Mutating a minibinder against ribosomal protein eL18

The target is eL18, a protein of the large ribosomal subunit, here from an archaeon of the TACK group. The site is a patch of helix, strand and loop where arginines and lysines surround a valine, a leucine and a few polar residues.

Target sequence: MPRKKITKTNPLLIEIAEKLSGRRKAGLWRKVRERILKPRRKRAEVNLWKLNKLTQPKETVVVPGVVLGHGTLDHPITVAALKFTRKARDKIMKSGGEALEILELYDRNPKGSNVKIIV

The starting binder is a helical protein of 67 residues: DEEEDEELFYESLDELYDLIDEFEDENIRDYLFDYMMDEARYIRENGAFYLHRYFYEDMIKLIKEFQ

Computed backbone of the complex, before any changes:
């Protein structure tokens, strides 16, 4: 089977990669940039049950990939990701949390303080 | 559109998780889950997101065989 060409680089991905580029960026954001630039098949896929397991109320996390809606989320968290399925976004909001774009979180917290990367 | 296909693939996967979870029999859930993950892995590894509709329809057909 011929390899599917990724001829249109995702404009959002390009924007994120450009804004996070630079040797002087905080270590968290450099790691996030590195992970989102991986081939699509290597990017994170994280379900809500894993976020629930690995976080405490009011924590902030970055998923450098897609957040899926399988499982339960029973406490509020702030999650930044490349994509959220509709179920994932709905459950995050209903738990009192926030579903953000990665650059929205970057604008709020350029230092990356108290942010976990979950993959 | 490649981005649209990928999005629809993940939405399908999310729905299928819920449908498989509805089975009470653990052996049926495990079989369907393993089957689904193998098909999903093939699509991801090969960038074959344009197959998302066939993937969804095949899984629905298989799930109905156990209902």
């Amino acid at each position: 089977m011929p390899r599917k060409k990724i001829t249109k680089t995702n404009p959002l991905l390009i924007e994120i990669a450009e804004k996070l580029s630079g040797r002087r960026k905080a270590g968290l954001w450099r790691k996030v940039r590195e992970r989102i630039l991986k081939p699509r098949r290597k990017r994170a896929e994280v379900n809500l049950w894993k976020l629930n397991k690995l976080t405490q109320p009011k924590e902030t996390v970055v998923v450098p990939g897609v957040v899926l809606g399988h499982g339960t989320l029973d406490h509020p968290i702030t999650v930044a990701a490349l994509k959220f399925t509709r179920k994932a976004r709905d459950k995050i909001m209903k738990s009192g949390g926030e579903a953000l774009e990665i650059l929205e979180l970057y604008d709020r917290n350029p230092k990356g303080s108290n942010v976990k990367i979950i993959v | 559109d490649e981005e649209e296909d990928e999005e629809l693939f993940y939405e399908s996967l999310d729905e299928l998780y819920d449908l498989i979870d509805e089975f009470e029999d653990e052996n049926i859930r495990d079989y369907l889950f393993d089957y689904m993950m193998d098909e999903a892995r093939y699509i991801r590894e090969n960038g074959a997101f344009y197959l998302h509709r066939y993937f969804y329809e095949d899984m629905i057909k298989l799930i109905k065989e156990f209902q």

All structures and binding outcomes here are computed predictions, and none comes from an assay. Each mutant is made from the best design so far, called the current lead, and is compared with it.

The first mutant is p.Asp14Asn. Asp14, in the binder's first helix, hydrogen-bonds to the target's Gly69 backbone and to its Thr85, which it also rests against. The mutant ranks lower, and no reliable binding pose emerges. Asparagine is nearly the same size but trades a charged oxygen for a hydrogen-bond donor, so this spot probably prefers the negative charge and paired acceptors of a carboxylate.

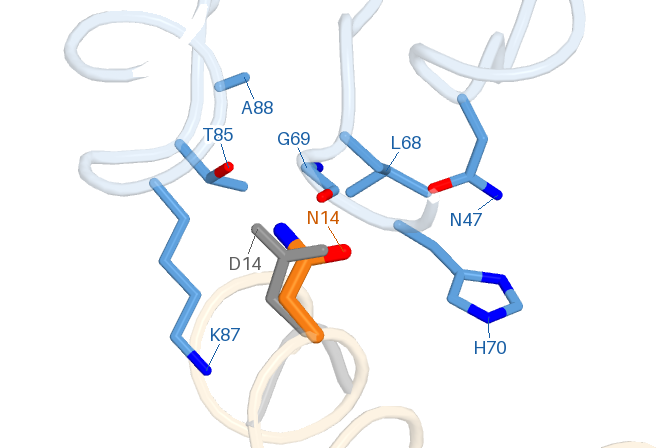
The p.Asp14Asn mutant overlaid on the earlier pose near target Gly69 and Thr85, with the old side chain gray, the new one orange and target residues blue. In every panel, a dashed line is a polar contact in that particular model; the text counts only contacts that most of the models share.

Next is p.Glu2Trp/p.Glu11Tyr/p.Asp14Leu/p.Tyr17Ser, all in the first helix. Glu2 only grazes the target, and Tyr17 lies against target His70. Glu11 packs against target Thr85 and Arg86, holding the latter by a salt bridge and a backbone hydrogen bond, while Asp14 bonds to the target as before. Predicted affinity decreases sharply, and the binder cannot be placed with confidence. Tyrosine cannot make the salt bridge and leucine cannot make the hydrogen bonds, though their effects cannot be separated from the rest.

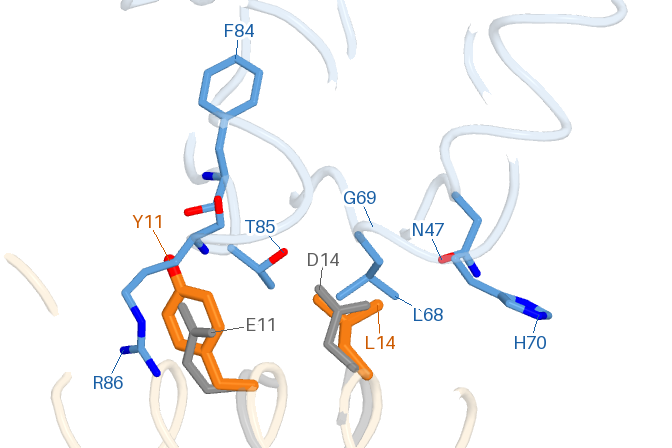
The p.Asp14Leu and p.Glu11Tyr mutations overlaid on the earlier pose, with target Gly69, Thr85 and Arg86.

In p.Glu2Arg/p.Asp5Ala/p.Glu7Pro/p.Asp14Gln, the first helix gives up Asp14 and acids with lesser roles: Glu2 brushes target Ile6, Thr7 and Arg40, Asp5 has no lasting contact, and Glu7 just reaches target Lys83. This mutant ranks far lower, and its pose is uncertain. Stripping negative charge opposite a basic surface is a plausible cause, and a proline may also distort the helix.

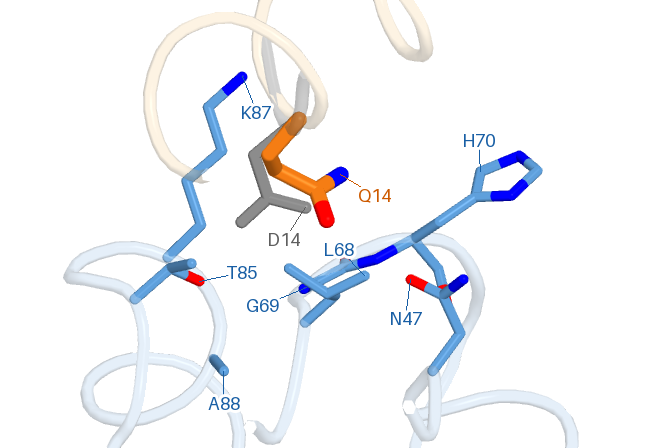
The p.Asp14Gln mutation overlaid on the earlier pose, near target Gly69, His70 and Thr85.

The mutant p.Tyr10Met/p.Asp14Ala/p.Glu45Arg/p.Phe49Met again replaces Asp14, along with its neighbor one helical turn away. That residue, Tyr10, covers target Val66, Leu68 and Glu45 and hydrogen-bonds to the glutamate. The binder's own Glu45, in the second helix, skims target Arg41, and its loop residue Phe49 leans on target Arg40. A large decrease in predicted affinity follows, with no dependable pose. Methionine and alanine cannot reproduce the original hydrogen bonds, and the new arginine may be repelled by target Arg41.

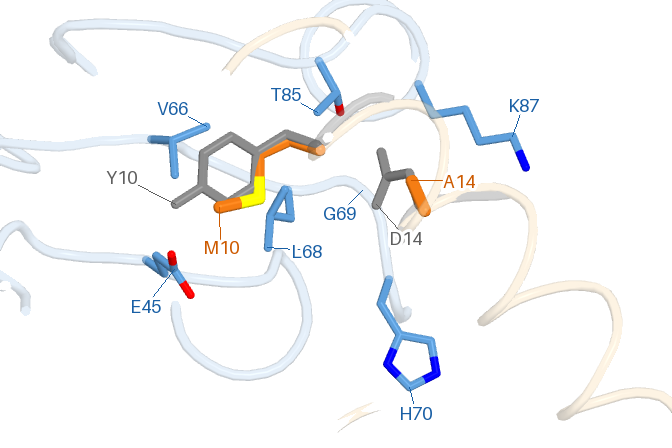
The p.Asp14Ala and p.Tyr10Met mutations overlaid on the earlier pose, with target Glu45, Val66, Leu68 and Thr85.

The second helix and the loop after it change in p.Tyr42Glu/p.Arg44Lys/p.Gly47Arg/p.Ala48Leu. Of these residues only Arg44 engages the target steadily, bonding to the backbone of its Arg41 and pairing with its Glu45. The combination ranks lower and has no well-defined pose. Lysine keeps the charge at 44, so the cause may lie elsewhere, perhaps in a bulkier loop or in the positive charge added near the target's arginines.

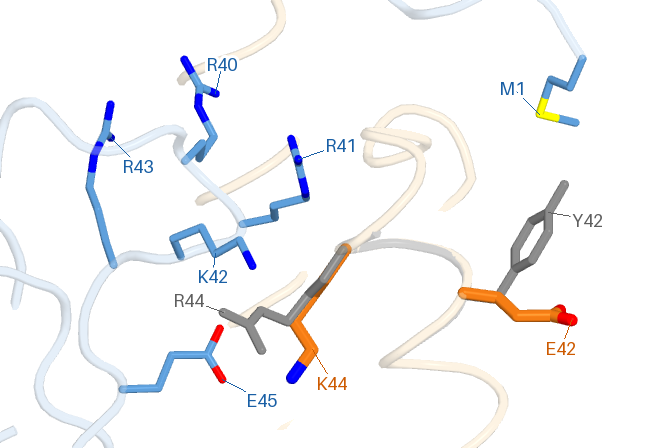
The p.Arg44Lys and p.Tyr42Glu mutations overlaid on the earlier pose, with target Arg41, Arg43 and Glu45.

The single mutation p.Glu11Ala removes the binder side chain that lies along target Thr85 and Arg86 and forms polar bonds with that arginine. Predicted affinity decreases, and the placement becomes unreliable. With nothing else changed, the loss belongs to position 11, where alanine presumably lacks both the reach and the charge to hold target Arg86.

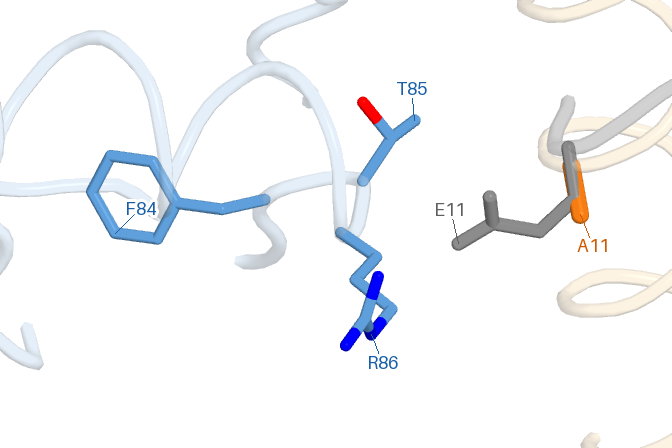
The p.Glu11Ala mutation beside target Phe84, Thr85 and Arg86.

Another single mutation, p.Glu39Arg, reverses a charge in the binder's second helix, at a residue with no regular target contact. This mutant ranks higher and becomes the current lead. Arg39 makes no steady contact either, so its contacts do not explain the gain. An effect within the very acidic binder is possible.

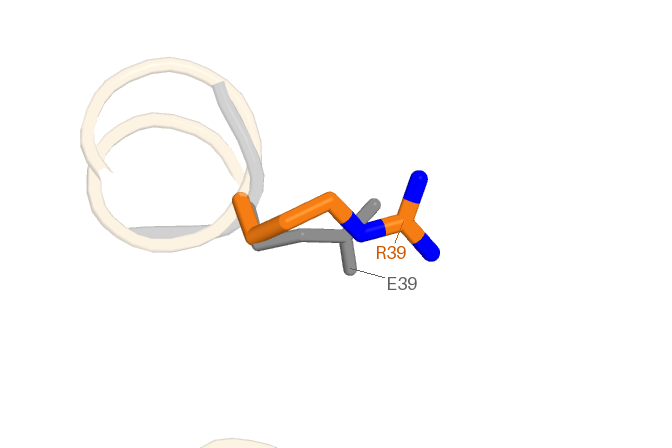
The p.Glu39Arg mutation, with no target residue close enough to be drawn.

On this background comes p.Glu2Asp/p.Glu6Leu/p.Asp14Glu/p.Glu45Ile. In the current lead, Glu2 forms a salt bridge with target Arg40, and Glu6 with both that arginine and target Lys83. Asp14 keeps its hydrogen bonds while nestling among target Leu68, Thr85 and Lys87, and binder Glu45 is marginal. The mutant ranks much lower, without a trustworthy pose. Leucine cannot form salt bridges, and the acids at 2 and 14 change length, so several explanations compete.

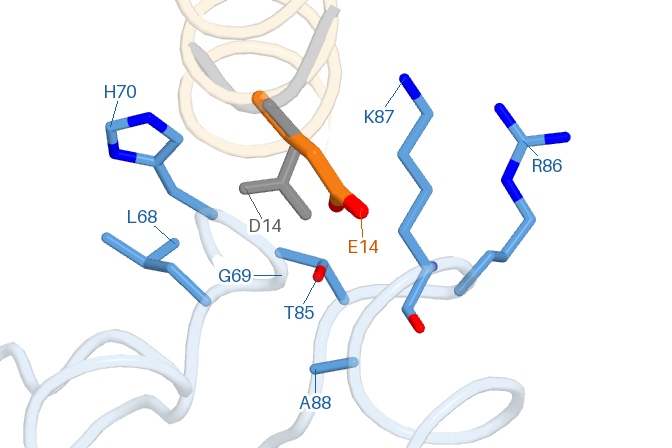
The p.Asp14Glu mutation overlaid on the earlier pose, among target Leu68, Gly69, Thr85 and Lys87.

The pair p.Glu3Asp/p.Asp14Glu preserves charge while shortening one side chain and lengthening another. Glu3 hydrogen-bonds to target Asn10 and pairs with target Arg40 and Lys83, and Asp14 sits against target Gly69 and Thr85. Predicted affinity decreases greatly, and no pose is convincing. Charge alone is evidently not enough: Asp3 may fall short of its partners, Glu14 may overshoot, or both.

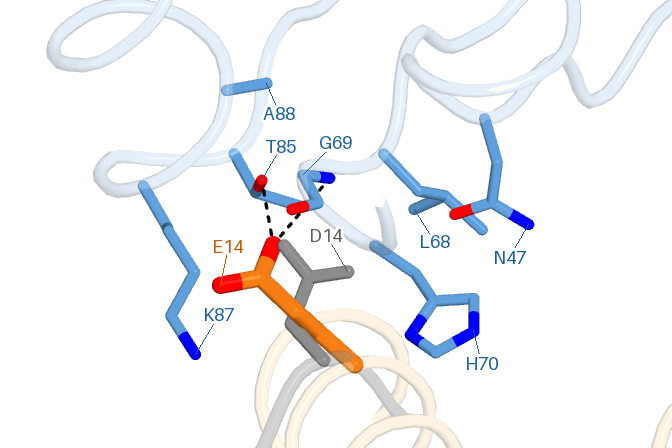
The p.Asp14Glu mutation near target Gly69, Thr85 and Lys87.

With p.Asp14Asn/p.Glu15Asp/p.Phe33Leu/p.Phe49Tyr, the amide returns to the hydrogen-bonding position 14. Glu15 has only a glancing contact with target Lys87, Phe33 has no steady partner, and Phe49 rests on target Arg40. The result ranks far lower, and its binding mode is unresolved. The asparagine is the natural suspect because it was unfavorable alone, although the other mutations may add to the loss.

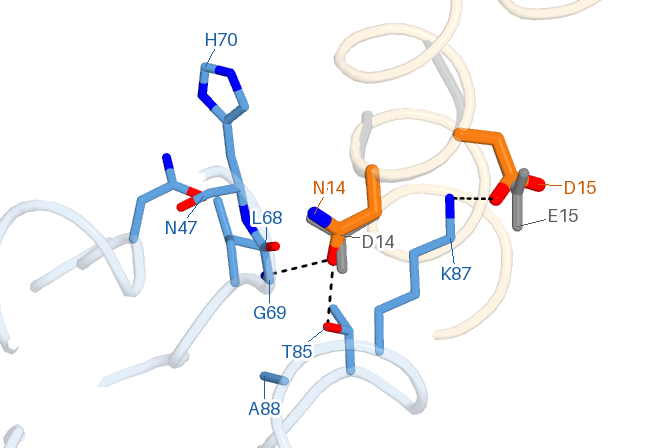
The p.Asp14Asn and p.Glu15Asp mutations near target Gly69, Thr85 and Lys87.

Both mutations of p.Gly47Asp/p.Phe49Tyr fall in the binder's loop, where Gly47 has no persistent target contact and Phe49 lies against target Arg40. Predicted affinity increases, and this is the new current lead. Asp47 forms a salt bridge with target Arg40, while Tyr49 preserves the aromatic packing against it. The added charge pair is a likely reason, consistent with the lower rank of the mutant carrying Arg47, but neither mutation is tested alone.

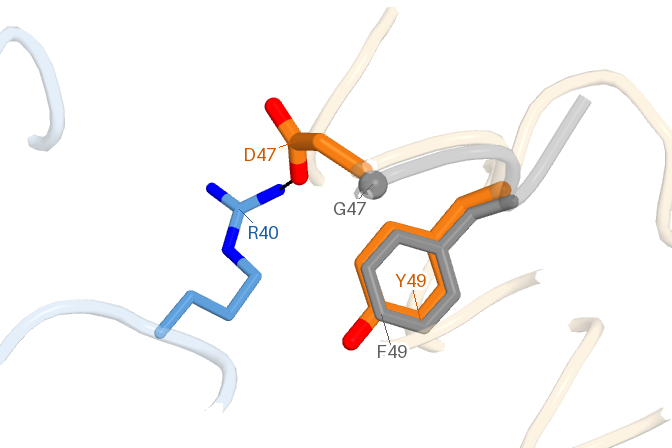
The p.Gly47Asp and p.Phe49Tyr mutations beside target Arg40.

The mutant p.Glu11Asp/p.Asp14Gln shortens the binder's acid at target Arg86 and puts a longer, neutral side chain where Asp14 bonds to target Gly69 and Thr85. It ranks far below the current lead and yields no secure pose. Glutamine differs from aspartate in both length and charge, and Asp11 may be too short for its partner, so either could be responsible.

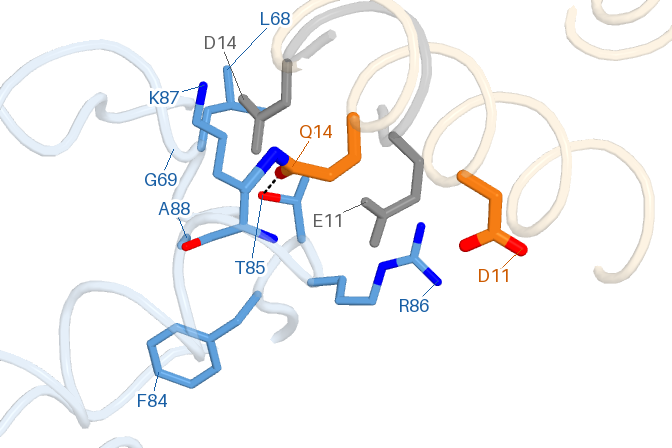
The p.Asp14Gln and p.Glu11Asp mutations with target Gly69, Thr85, Arg86 and Lys87.

In p.Tyr10Asp, a small acid replaces the ring that spans target Glu45, Val66 and Leu68 and hydrogen-bonds to the glutamate. The decrease in predicted affinity is large. Asp10 still touches target Val66 and Leu68 but loses target Glu45 entirely, and new packing and a hydrogen bond between binder Tyr17 and target Asn47 do not compensate. A carboxylate probably suits neither the nonpolar patch nor the like charge beside it.

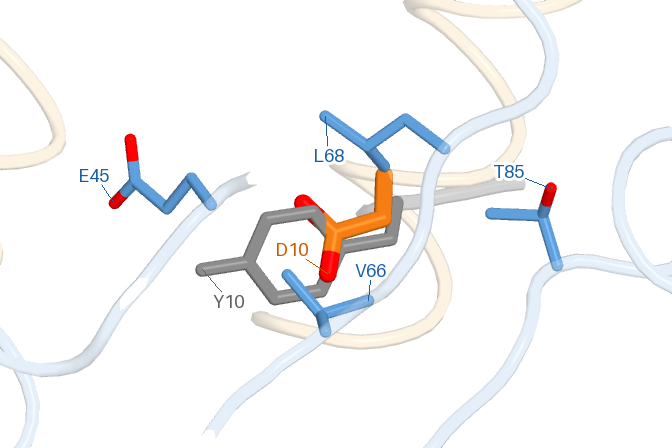
The p.Tyr10Asp mutation with target Glu45, Val66 and Leu68.

Position 10 changes again in p.Glu2Tyr/p.Glu7Gln/p.Tyr10Met. Besides the contacts of Tyr10, Glu2 packs and pairs with target Arg40, and Glu7 lightly touches target Lys83. This one ranks much lower. Met10 retains the packing on target Glu45, Val66 and Leu68 but not the hydrogen bond, and Gln7 gains a bond to the target's Phe84 backbone. Tyr2 still lies on target Arg40, which loses its salt bridges to both position 2 and binder Asp47. Packing seems a poor substitute for these polar interactions, though the blame cannot be divided.

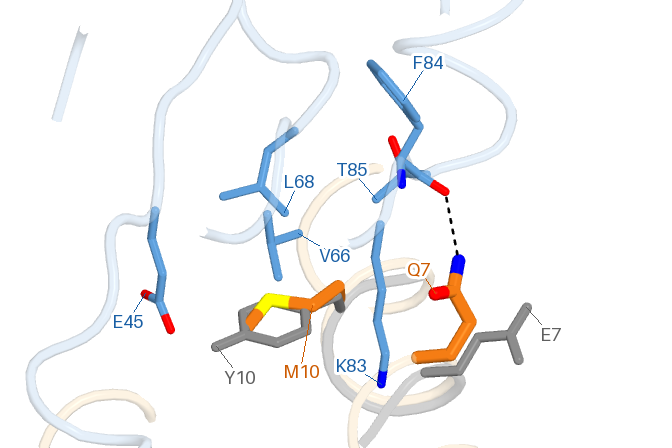
The p.Tyr10Met and p.Glu7Gln mutations with target Glu45, Val66, Leu68, Lys83 and Phe84.

The mutant p.Tyr10Ile/p.Glu11Ala/p.Tyr17Glu/p.Arg44Lys spans both interface helices. Tyr10 covers the target's nonpolar patch, Glu11 holds target Arg86, and Tyr17 meets target His70. Arg44 bonds to the backbone of target Arg41 and Arg43 and pairs with target Glu45. Predicted affinity decreases steeply, leaving the pose in doubt. Alanine at 11 was already unfavorable by itself, and isoleucine offers neither the ring nor the hydroxyl of Tyr10, so the result says little about Lys44.

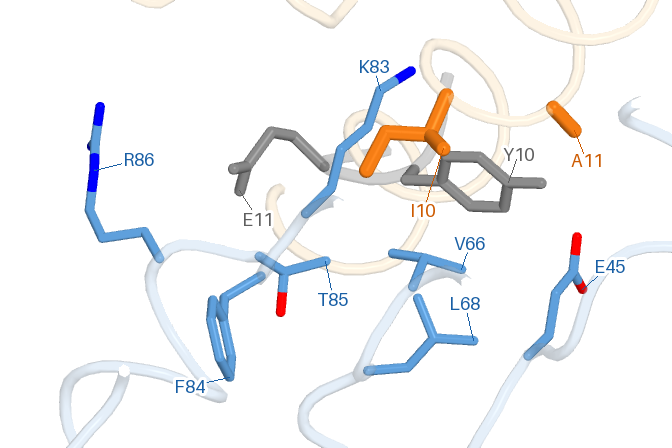
The p.Tyr10Ile and p.Glu11Ala mutations with target Glu45, Val66, Leu68 and Arg86.

Each mutation in p.Glu11Asp/p.Asp18Gln/p.Arg44Gly alters a salt bridge: binder Glu11 pairs with target Arg86, Asp18 with target Lys87, and Arg44 with target Glu45. The mutant ranks far lower and cannot be positioned reliably. Shortening the first side chain and removing the other charges probably weakens several parts of the interface together, and glycine may loosen the second helix.

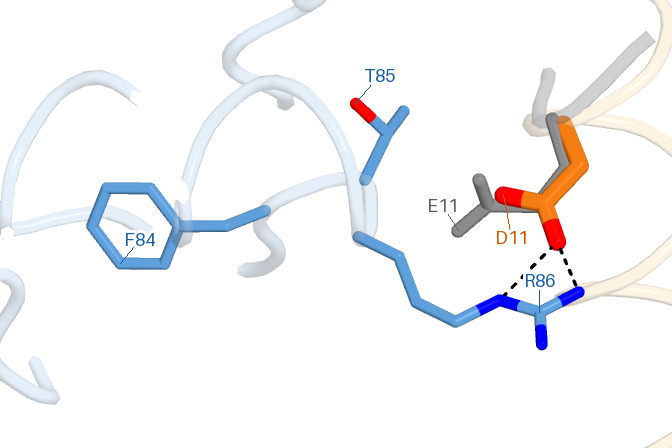
The p.Glu11Asp mutation beside target Phe84, Thr85 and Arg86.

The mutations in p.Glu7Asp/p.Ser12Asn/p.Arg44Lys all conserve charge. Glu7 is at the edge of contact with target Lys83, Ser12 has no regular partner, and Arg44 engages target Arg41, Arg43 and Glu45. The mutant ranks higher and takes over as the current lead. Asp7 forms a salt bridge with target Lys83, and Asn12 stays out of the interface. Lys44 keeps the packing, the target Glu45 salt bridge and the target Arg43 backbone bond, but drops the bond to target Arg41. Binder Glu3 also loses its pairing with target Arg40. The new salt bridge may account for the gain, though it is not isolated. Lysine is at least tolerated at 44, suggesting that the earlier mutants carrying it suffered from their other mutations.

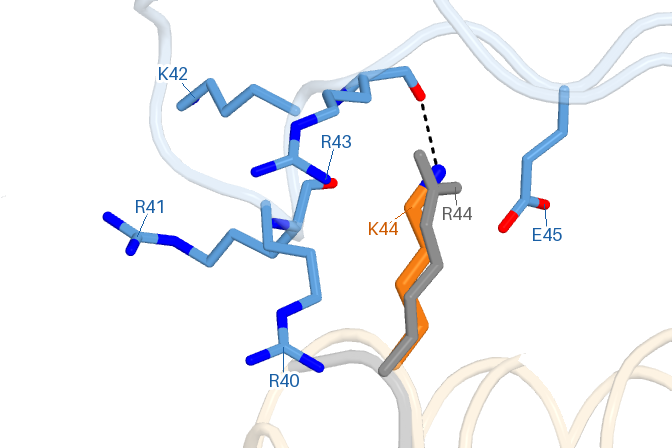
The p.Arg44Lys mutation with target Arg41, Arg43 and Glu45.

The mutant p.Asp1Ser/p.Glu26Gln/p.Tyr42Ile/p.Glu65Gln changes the binder's first residue and its second and third helices, all at positions without steady target contact. Predicted affinity increases, making this the current lead. The new side chains also have no steady partners, but binder Glu15 gains a salt bridge with target Lys87. Any benefit appears indirect, and the contacts do not show which mutation produces it.

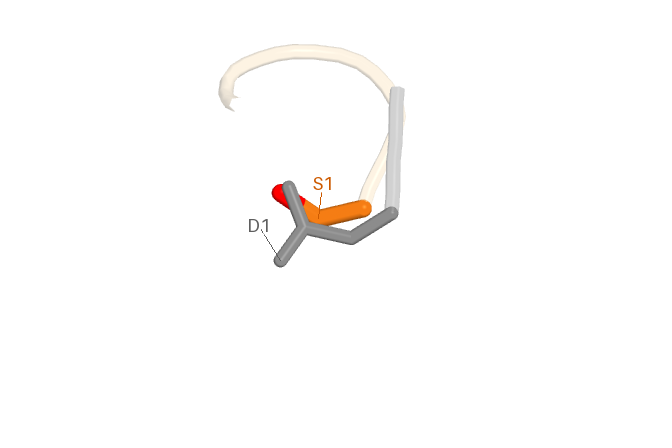
The p.Asp1Ser mutation, with no target residue near enough to be drawn.

This design is the best overall, ranking far higher than the start and with a confidently predicted interface. It carries p.Asp1Ser/p.Glu7Asp/p.Ser12Asn/p.Glu26Gln/p.Glu39Arg/p.Tyr42Ile/p.Arg44Lys/p.Gly47Asp/p.Phe49Tyr/p.Glu65Gln.

Final sequence: SEEEDEDLFYENLDELYDLIDEFEDQNIRDYLFDYMMDRARIIKENDAYYLHRYFYEDMIKLIKQFQ

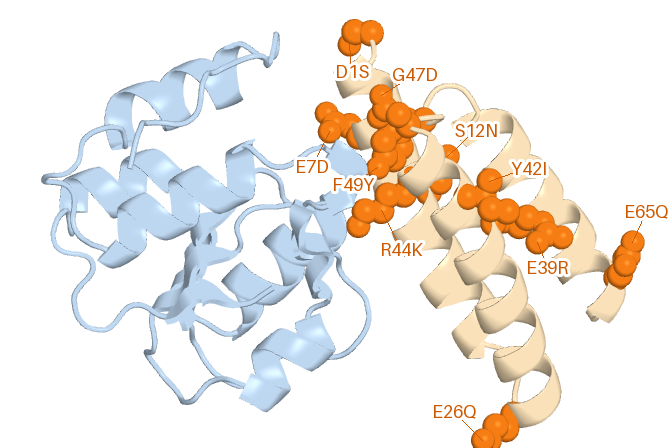
The whole final complex, with the target pale blue, the binder pale orange and side chains that differ from the start as orange spheres.

The predictions favor an acidic helix face built around binder positions 10, 11 and 14, each supported by a single mutation. Position 10 suits tyrosine, which covers target Val66 and Leu68 and hydrogen-bonds to target Glu45. Position 11 suits glutamate, reaching target Thr85 and Arg86. Position 14 suits aspartate, bonding to target Gly69 and Thr85, and every mutant replacing it ranks lower.

Around this core, the evidence comes from combined mutations and modelled contacts. The favored binder offers Glu2, Glu6, Asp47 and an aromatic ring at 49 to target Arg40, Glu6 and Asp7 to target Lys83, and Glu15 and Asp18 to target Lys87. Its Glu3 meets target Asn10, its Tyr17, Asp21 and Phe33 surround target His70, and lysine or arginine at 44 pairs with target Glu45. The predictions argue against neutralizing the contacting acids, resizing those at 11 and 14, or giving up the tyrosine at 10. They favor keeping that core intact while adding charge pairs at its rim and varying residues outside the interface.